Designing an antibody Fv against a PadR family protein

The target was the transcription regulator PadR N-terminal domain-containing protein.

Target sequence: MSVDKTLLSGSTSMLLLKLLEEKDLYGYEMIESLRARSNNVFELKAGTLYPLLHSLEEKGFLTSYEKEIGGKTRKYYSITEAGKKHLIQKKKEWNEYSQAVAGILTFSAEGV

Starting antibody: VH: QVQLQESGPGLVKPSETLSLTCTVSGFLISGDDYHWVRQAPGKGLEWLGVIYVNYGGEYNTPFTSRLTISVDTSKNQFSLKLSSVTAADTAVYYCARDTATSDVHWGQGTLVTVSS VL: EIVLTQSPDFQSVTPKEKVTITCRASQSVSTRLHWYQQKPDQSPKLLIKHASTLVSGIPSRFSGSGSGTDFTLTINSLEAEDAATYYCQQEFEPPHTFGQGTKLEIK

Folding the sequences together gives this model.
Amino acid sequence: MSVDKTLLSGSTSMLLLKLLEEKDLYGYEMIESLRARSNNVFELKAGTLYPLLHSLEEKGFLTSYEKEIGGKTRKYYSITEAGKKHLIQKKKEWNEYSQAVAGILTFSAEGV
Amino acid sequence: QVQLQESGPGLVKPSETLSLTCTVSGFLISGDDYHWVRQAPGKGLEWLGVIYVNYGGEYNTPFTSRLTISVDTSKNQFSLKLSSVTAADTAVYYCARDTATSDVHWGQGTLVTVSS
Amino acid sequence: EIVLTQSPDFQSVTPKEKVTITCRASQSVSTRLHWYQQKPDQSPKLLIKHASTLVSGIPSRFSGSGSGTDFTLTINSLEAEDAATYYCQQEFEPPHTFGQGTKLEIK
Repeated sequence: MSVDKTLLSGSTSMLLLKLLEEKDLYGYEMIESLRARSNNVFELKAGTLYPLLHSLEEKGFLTSYEKEIGGKTRKYYSITEAGKKHLIQKKKEWNEYSQAVAGILTFSAEGV
Repeated sequence: QVQLQESGPGLVKPSETLSLTCTVSGFLISGDDYHWVRQAPGKGLEWLGVIYVNYGGEYNTPFTSRLTISVDTSKNQFSLKLSSVTAADTAVYYCARDTATSDVHWGQGTLVTVSS
Repeated sequence: EIVLTQSPDFQSVTPKEKVTITCRASQSVSTRLHWYQQKPDQSPKLLIKHASTLVSGIPSRFSGSGSGTDFTLTINSLEAEDAATYYCQQEFEPPHTFGQGTKLEIK
């Protein structure tokens, strides 16, 4: 099933913050987690992911650090307290939006 | 009609720097992933690295000290520089664009021979 | 780095037969595995992306399966034009390594 990319892009930053609220991750882990948990709906490329992470870090919602795992150095990202507050706000906005859309799409002028 | 075309010297002397340019036409370089891949004569494909426009890149481990991949958005080009070449670096060099939709566009390849 | 090992290295096959090529990864790559076809003096051509998704314009006789470490490319009813070298590539993490290749020839 293919979802319109405009719909996907509107929620991606919120979902990245959600993943990082659960655990510090590096870029390719975020790509795979979104793909797996969404059953292939959210497929990102690194070239799409890193600008989003950069923007979130500039806004103070993330920090990054290097960590060596198995002889390999990777850049990990960690959500900040500001990031957690921002995620709460974005979840509220998403809930209001999705309920409004669903209400319109499922409205019936006659009973079922 | 997106096209990628490799260009650069076909012959490079040992110990010198191999320089190639990939010119993109029909599309402006943006947030896609831009790769270099090579293939020695009669051998398999070898991934060299990727550049993320405005965010640096990743290089294959044997090449981290010799390889630089860069982008010039004003010329709509991305480039490869491989320093201190030897005969083992003789190969066909391909550039490739991997789009957000996983459509991969390859250049036609250019042979670079390292010989004195 | 993730090593991809293909099997077989070479196969001579008769048209109309079913051909199976395998790719084994040294560690899980989930479904981030692609299959390429390369004919002499040509650029690689993407056949299958993400283990099993057929690329638009590729004949339906090509299919892919697998996840984790074991992947298979299948050609049902081989055509003469399918004589080529086939490579798997993982996109799970850099370096985005390729398998060593499998050369198919027509008898």

However plausible, all structures and binding effects described here were computed, not measured.

The first step combined H:Tyr52→Asp and H:Tyr55→Ile (H: and L: mark the heavy and light chains, target residues have no prefix, and each chain is numbered sequentially). H:Tyr52 had hydrogen-bonded to Tyr28 and rested against Ala46, Gly47 and Tyr50, while H:Tyr55 lay against Tyr50, Pro51 and His54. Predicted binding was greatly reduced. The antibody could not be placed reliably, probably because both rings covering this patch were gone.

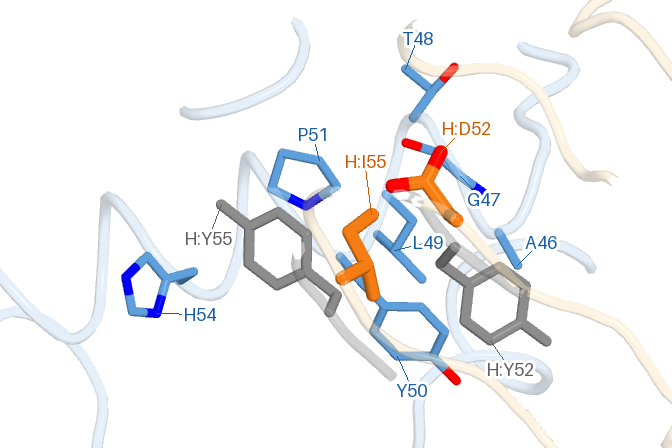
H:Tyr52→Asp and H:Tyr55→Ile overlaid on the parent's pose near Ala46, Gly47, Tyr50, Pro51 and His54, with old side chains gray, new ones orange and target residues blue. Throughout, dashed lines are the polar contacts of just the one model drawn; the text goes by what most predictions agree on, which may be fewer bonds.

L:Pro95→Glu replaced a proline that only grazed Lys72. The variant was predicted to bind more tightly and became the parent sequence. The glutamate packed against Lys72 and formed a salt bridge with it, while L:Pro94 gained contact with Tyr26 and Arg74. These additions apparently outweighed lost polar contacts, including a salt bridge from L:Glu93 to Arg74.

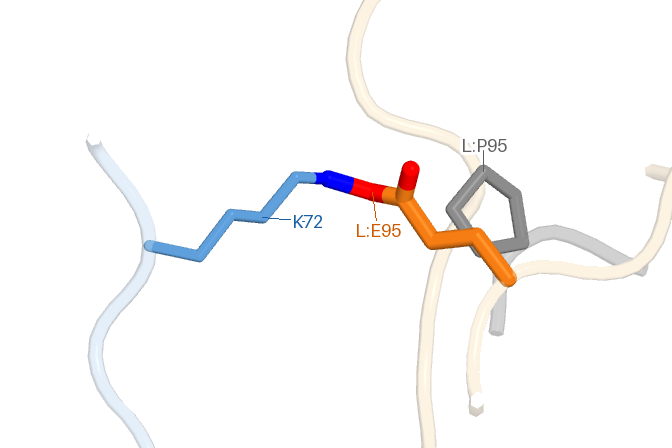
L:Pro95→Glu beside Lys72.

The next step paired L:Arg32→Pro with L:Glu93→Leu. The arginine had sat near the like-charged Arg35, and the glutamate had brushed Tyr28. Predicted binding was essentially unchanged, so the parent sequence stayed. The proline met Glu32 and H:Gly31 hydrogen-bonded to Thr48, but bonds from H:Tyr52 to Tyr28 and L:Ser30 to Arg35 disappeared. Gains and losses may have cancelled.

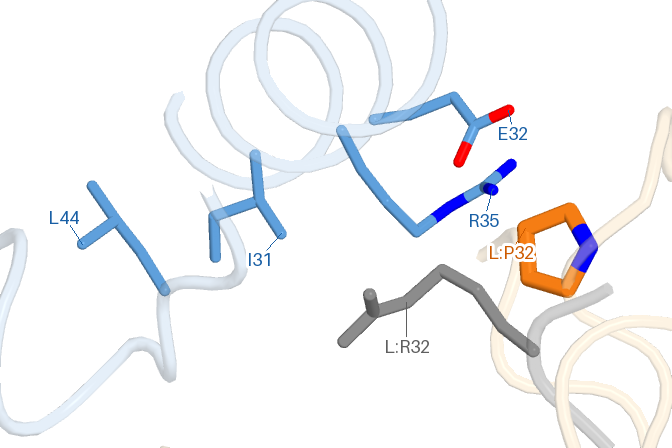
L:Arg32→Pro among Ile31, Glu32, Arg35 and Leu44.

H:Tyr52→Ile exchanged the side chain that bonded to Tyr28 and covered Ala46, Gly47 and Tyr50. The result was a poorer predicted binder. Isoleucine still reached Ala46 and Tyr50 but missed Gly47 and had no hydroxyl for Tyr28, and H:Tyr55 traded Pro51 and His54 for Lys75. Hydrophobicity alone seemed insufficient here.

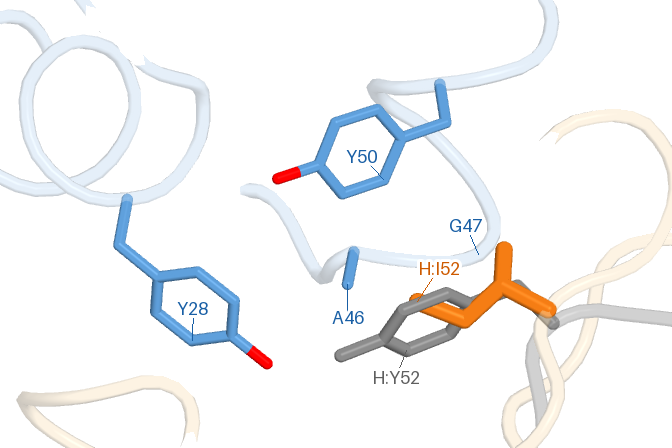
H:Tyr52→Ile with Tyr28, Ala46, Gly47 and Tyr50.

H:Asp98→Tyr and L:Ser30→Gly came together. The aspartate had formed a salt bridge with Lys45, and the serine had hydrogen-bonded to Glu32 and Arg35. A large predicted loss followed, with no dependable model of the complex. The missing charge, the added bulk or the missing serine hydroxyl could each have contributed.

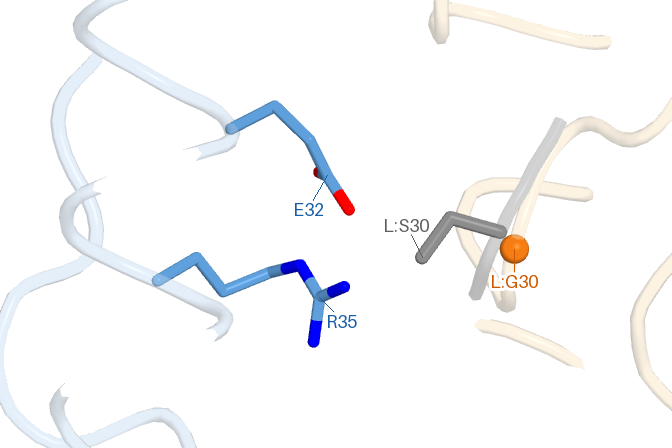
L:Ser30→Gly near Glu32 and Arg35.

L:Phe92→Tyr and L:Glu93→Asp altered a ring lying against Glu32 and an acid at the edge of Tyr28. This variant was predicted to bind more weakly. The tyrosine still met Glu32, the aspartate skimmed Tyr28 and Arg74, and H:Ser102 regained a hydrogen bond to Lys45, so the contacts did not explain the loss.

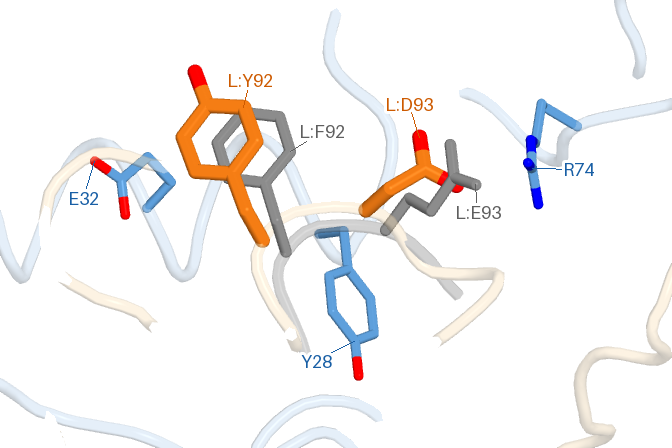
L:Phe92→Tyr and L:Glu93→Asp with Tyr28, Glu32 and Arg74.

In the same loop, L:Phe92→Leu was joined by L:Pro94→Thr. The phenylalanine had leaned on Glu32, and the proline had nestled among Tyr26, Tyr28 and Arg74. By the model, the antibody was far less likely to bind, and its position was uncertain. Losing either the aromatic surface or the proline's rigidity may have spoiled the loop's fit.

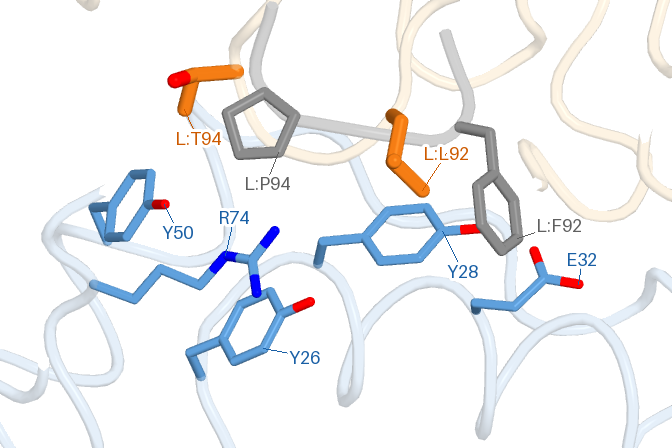
L:Phe92→Leu and L:Pro94→Thr near Tyr26, Tyr28, Glu32 and Arg74.

H:Tyr52→Met put a flexible side chain in place of the ring touching Tyr28, Ala46, Gly47 and Tyr50. Predicted binding fell sharply, and no convincing complex emerged. Methionine presumably could replace neither the flat face nor the hydroxyl of tyrosine.

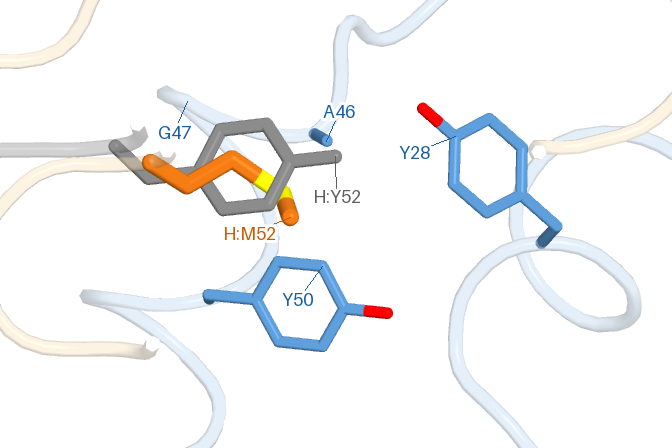
H:Tyr52→Met with Tyr28, Ala46, Gly47 and Tyr50.

L:Pro94→Lys changed only the proline seated against Tyr26, Tyr28 and Arg74. It produced a much poorer predicted binder, whose contacts could not be assigned. A likely reason was that lysine loosened the loop and brought positive charge toward Lys72 and Arg74.

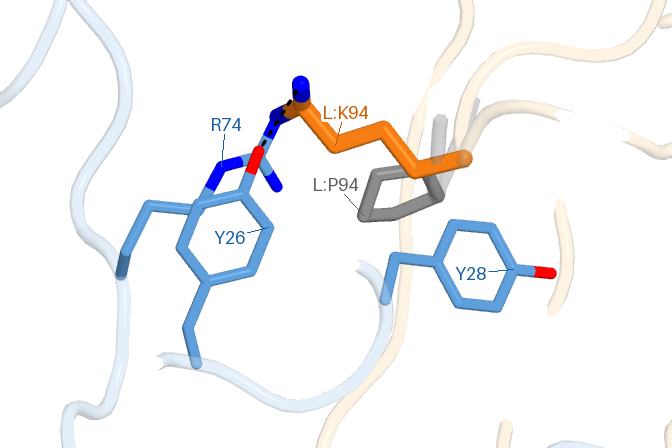
L:Pro94→Lys beside Tyr26, Tyr28 and Arg74.

H:Asn54→Lys was then combined with L:Phe92→Tyr. The asparagine had no consistent target contact, and the phenylalanine rested on Glu32. Predicted binding improved, and both swaps entered the parent sequence. The lysine found no stable partner and the tyrosine stayed on Glu32, but L:Glu95 added a salt bridge to Arg74. The benefit may have been indirect and could not be assigned to either swap.

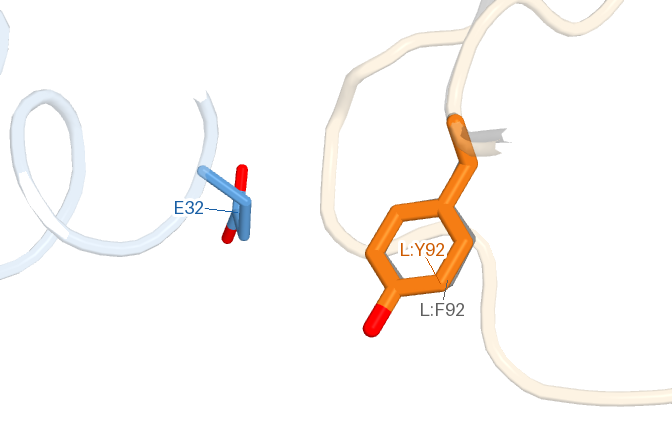
L:Phe92→Tyr against Glu32.

H:Tyr52→Ser and L:Thr31→Asp replaced the ring spanning Tyr28, Ala46, Gly47 and Tyr50 and a threonine that scarcely reached Arg35. The predicted loss was large, and the binding geometry was unresolved. Serine was probably too small to stand in for tyrosine, although the aspartate's share was unknown.

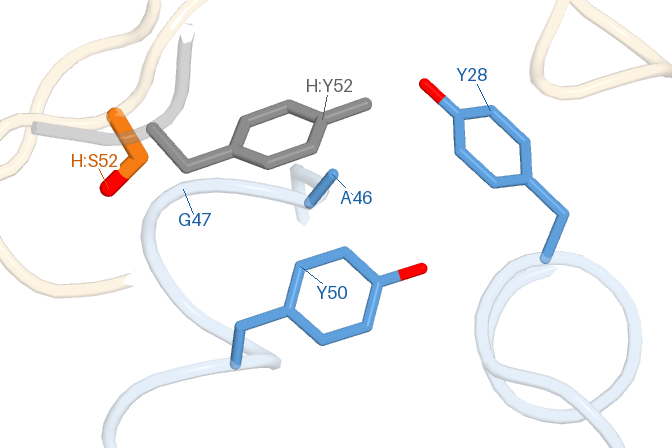
H:Tyr52→Ser overlaid on the parent's pose, with Tyr28, Ala46, Gly47 and Tyr50.

H:Glu58→Leu and L:Glu93→Leu made two acidic positions nonpolar. In the parent sequence, H:Glu58 lightly touched Arg74, and L:Glu93 now formed salt bridges with Lys72 and Arg74. The variant was predicted to bind far more weakly and had no trustworthy placement. Less negative charge facing these basic residues was a plausible cause, though L:Glu93→Leu had been tolerated earlier in a different combination.

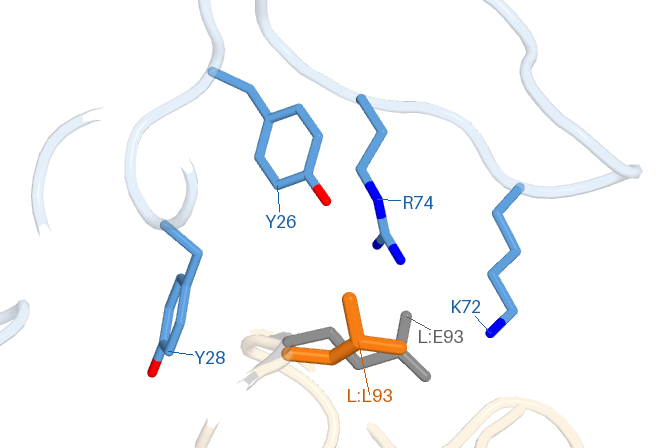
L:Glu93→Leu overlaid on the parent's pose, with Tyr26, Tyr28, Lys72 and Arg74.

L:Glu95→Pro restored the original residue where glutamate had bridged to Lys72 and Arg74. Predicted binding was reduced. The proline made only glancing contact with Lys72, and L:Pro94 lost its packing against Tyr26 and Arg74. This mirrored the forward swap, suggesting that glutamate both paired charges and helped seat its neighbour.

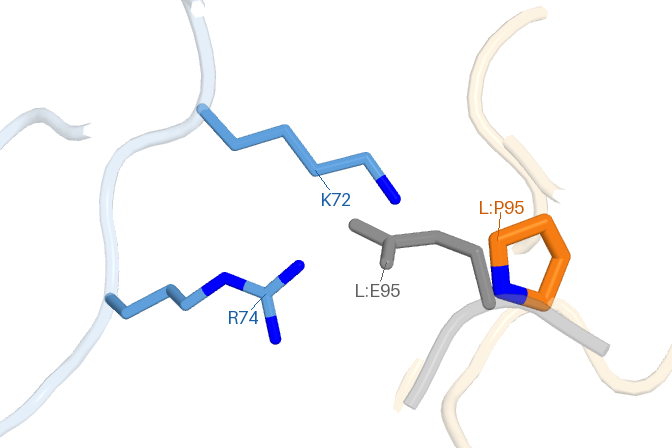
L:Glu95→Pro near Lys72 and Arg74.

H:Asp33→Ser was paired with the reversion L:Tyr92→Phe. The aspartate had hydrogen-bonded to the backbone of Gly47, and the tyrosine had lain against Glu32. This step brought a predicted gain and supplied the new parent sequence. The serine made no lasting contact, the phenylalanine kept Glu32, and H:Lys54 settled against His54. Meanwhile, H:Tyr55 left Pro51 and His54, and L:Ser30 lost its bond to Glu32. These exchanges offered no clear explanation, and neither swap was tested alone.

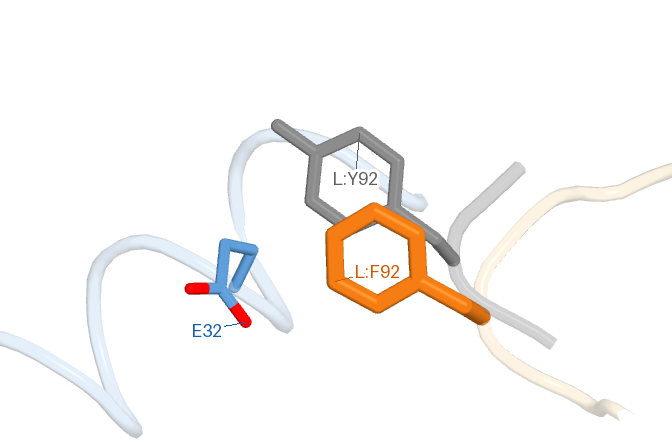
L:Tyr92→Phe against Glu32.

L:Glu91→Asp shortened a side chain that both packed against Lys45 and formed a salt bridge with it. The model rated the variant far less likely to bind. The salt bridge survived but the packing did not, while L:Pro94 lost Tyr26 and H:Thr61 met Lys72. The glutamate's length appeared to matter beyond its charge.

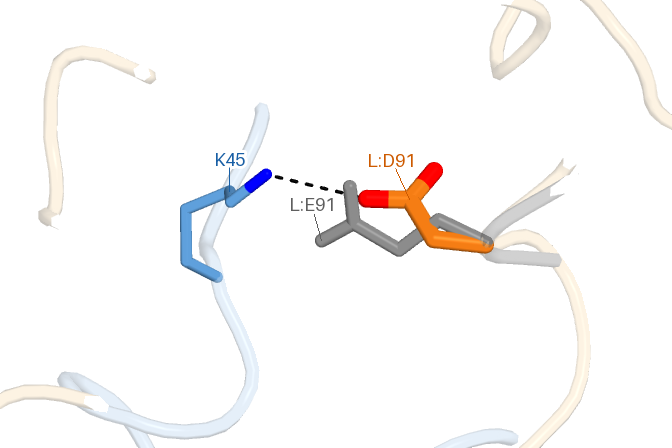
L:Glu91→Asp beside Lys45.

H:Tyr52→Met was tried together with L:Arg32→Val. The tyrosine still engaged Tyr28, Ala46, Gly47 and Tyr50, whereas the arginine only brushed Ile31 and Leu44. Predicted binding was much weaker, with no reliable arrangement of the complex. Methionine alone had behaved similarly, so losing the tyrosine was probably enough.

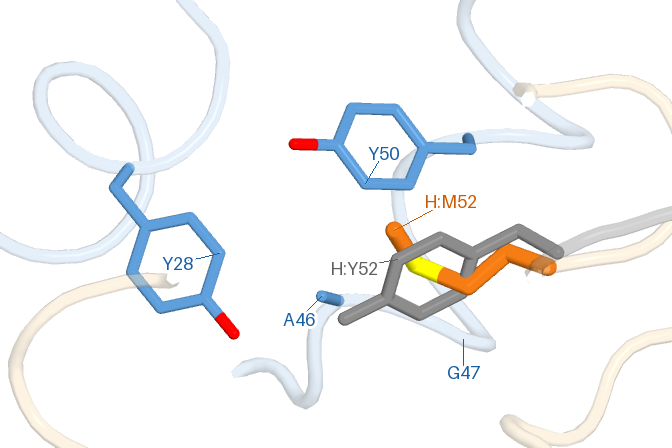
H:Tyr52→Met overlaid on the parent's pose, with Tyr28, Ala46, Gly47 and Tyr50.

The best design differed from the start by H:Asp33→Ser, H:Asn54→Lys and L:Pro95→Glu. It was a far better predicted binder than the starting antibody, with an interface modelled at moderate confidence.

Final antibody: VH: QVQLQESGPGLVKPSETLSLTCTVSGFLISGDSYHWVRQAPGKGLEWLGVIYVKYGGEYNTPFTSRLTISVDTSKNQFSLKLSSVTAADTAVYYCARDTATSDVHWGQGTLVTVSS VL: EIVLTQSPDFQSVTPKEKVTITCRASQSVSTRLHWYQQKPDQSPKLLIKHASTLVSGIPSRFSGSGSGTDFTLTINSLEAEDAATYYCQQEFEPEHTFGQGTKLEIK

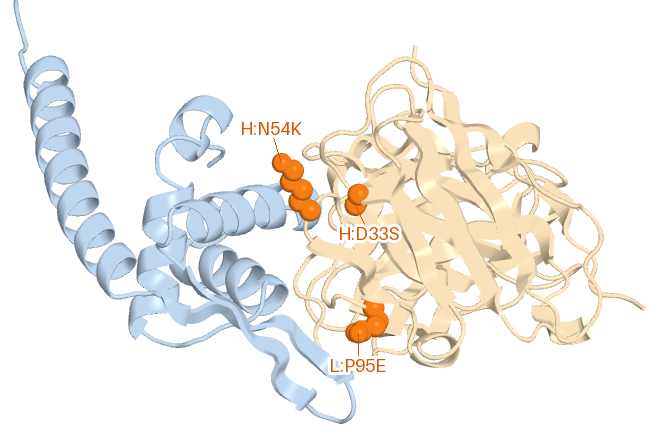
The final complex, with the target pale blue, the antibody pale orange and side chains that differ from the start as orange spheres.

For this target, the predictions favored close-fitting rings supported by acidic side chains. Tyrosine was preferred at H:52, where it covered Ala46, Gly47 and Tyr50 and bonded to Tyr28, and proline at L:94, against Tyr26, Tyr28 and Arg74. Every variant lacking either was a poorer predicted binder. H:Tyr55 and L:Phe92 added aromatic packing, and L:Ser30, L:His96 and H:Ser102 added hydrogen bonds, though their separate contributions were not isolated.

The target's basic residues were best matched by acids. Glutamate at L:95, facing Lys72 and Arg74, was the best-supported predicted gain, and H:Glu58 also paired with Arg74. Lys45 was met by H:Asp98 and L:Glu91. The predictions argued against shortening L:Glu91, placing lysine at L:94, removing the acids at H:58 and L:93 together, or trading H:Tyr52 for a small or merely hydrophobic side chain.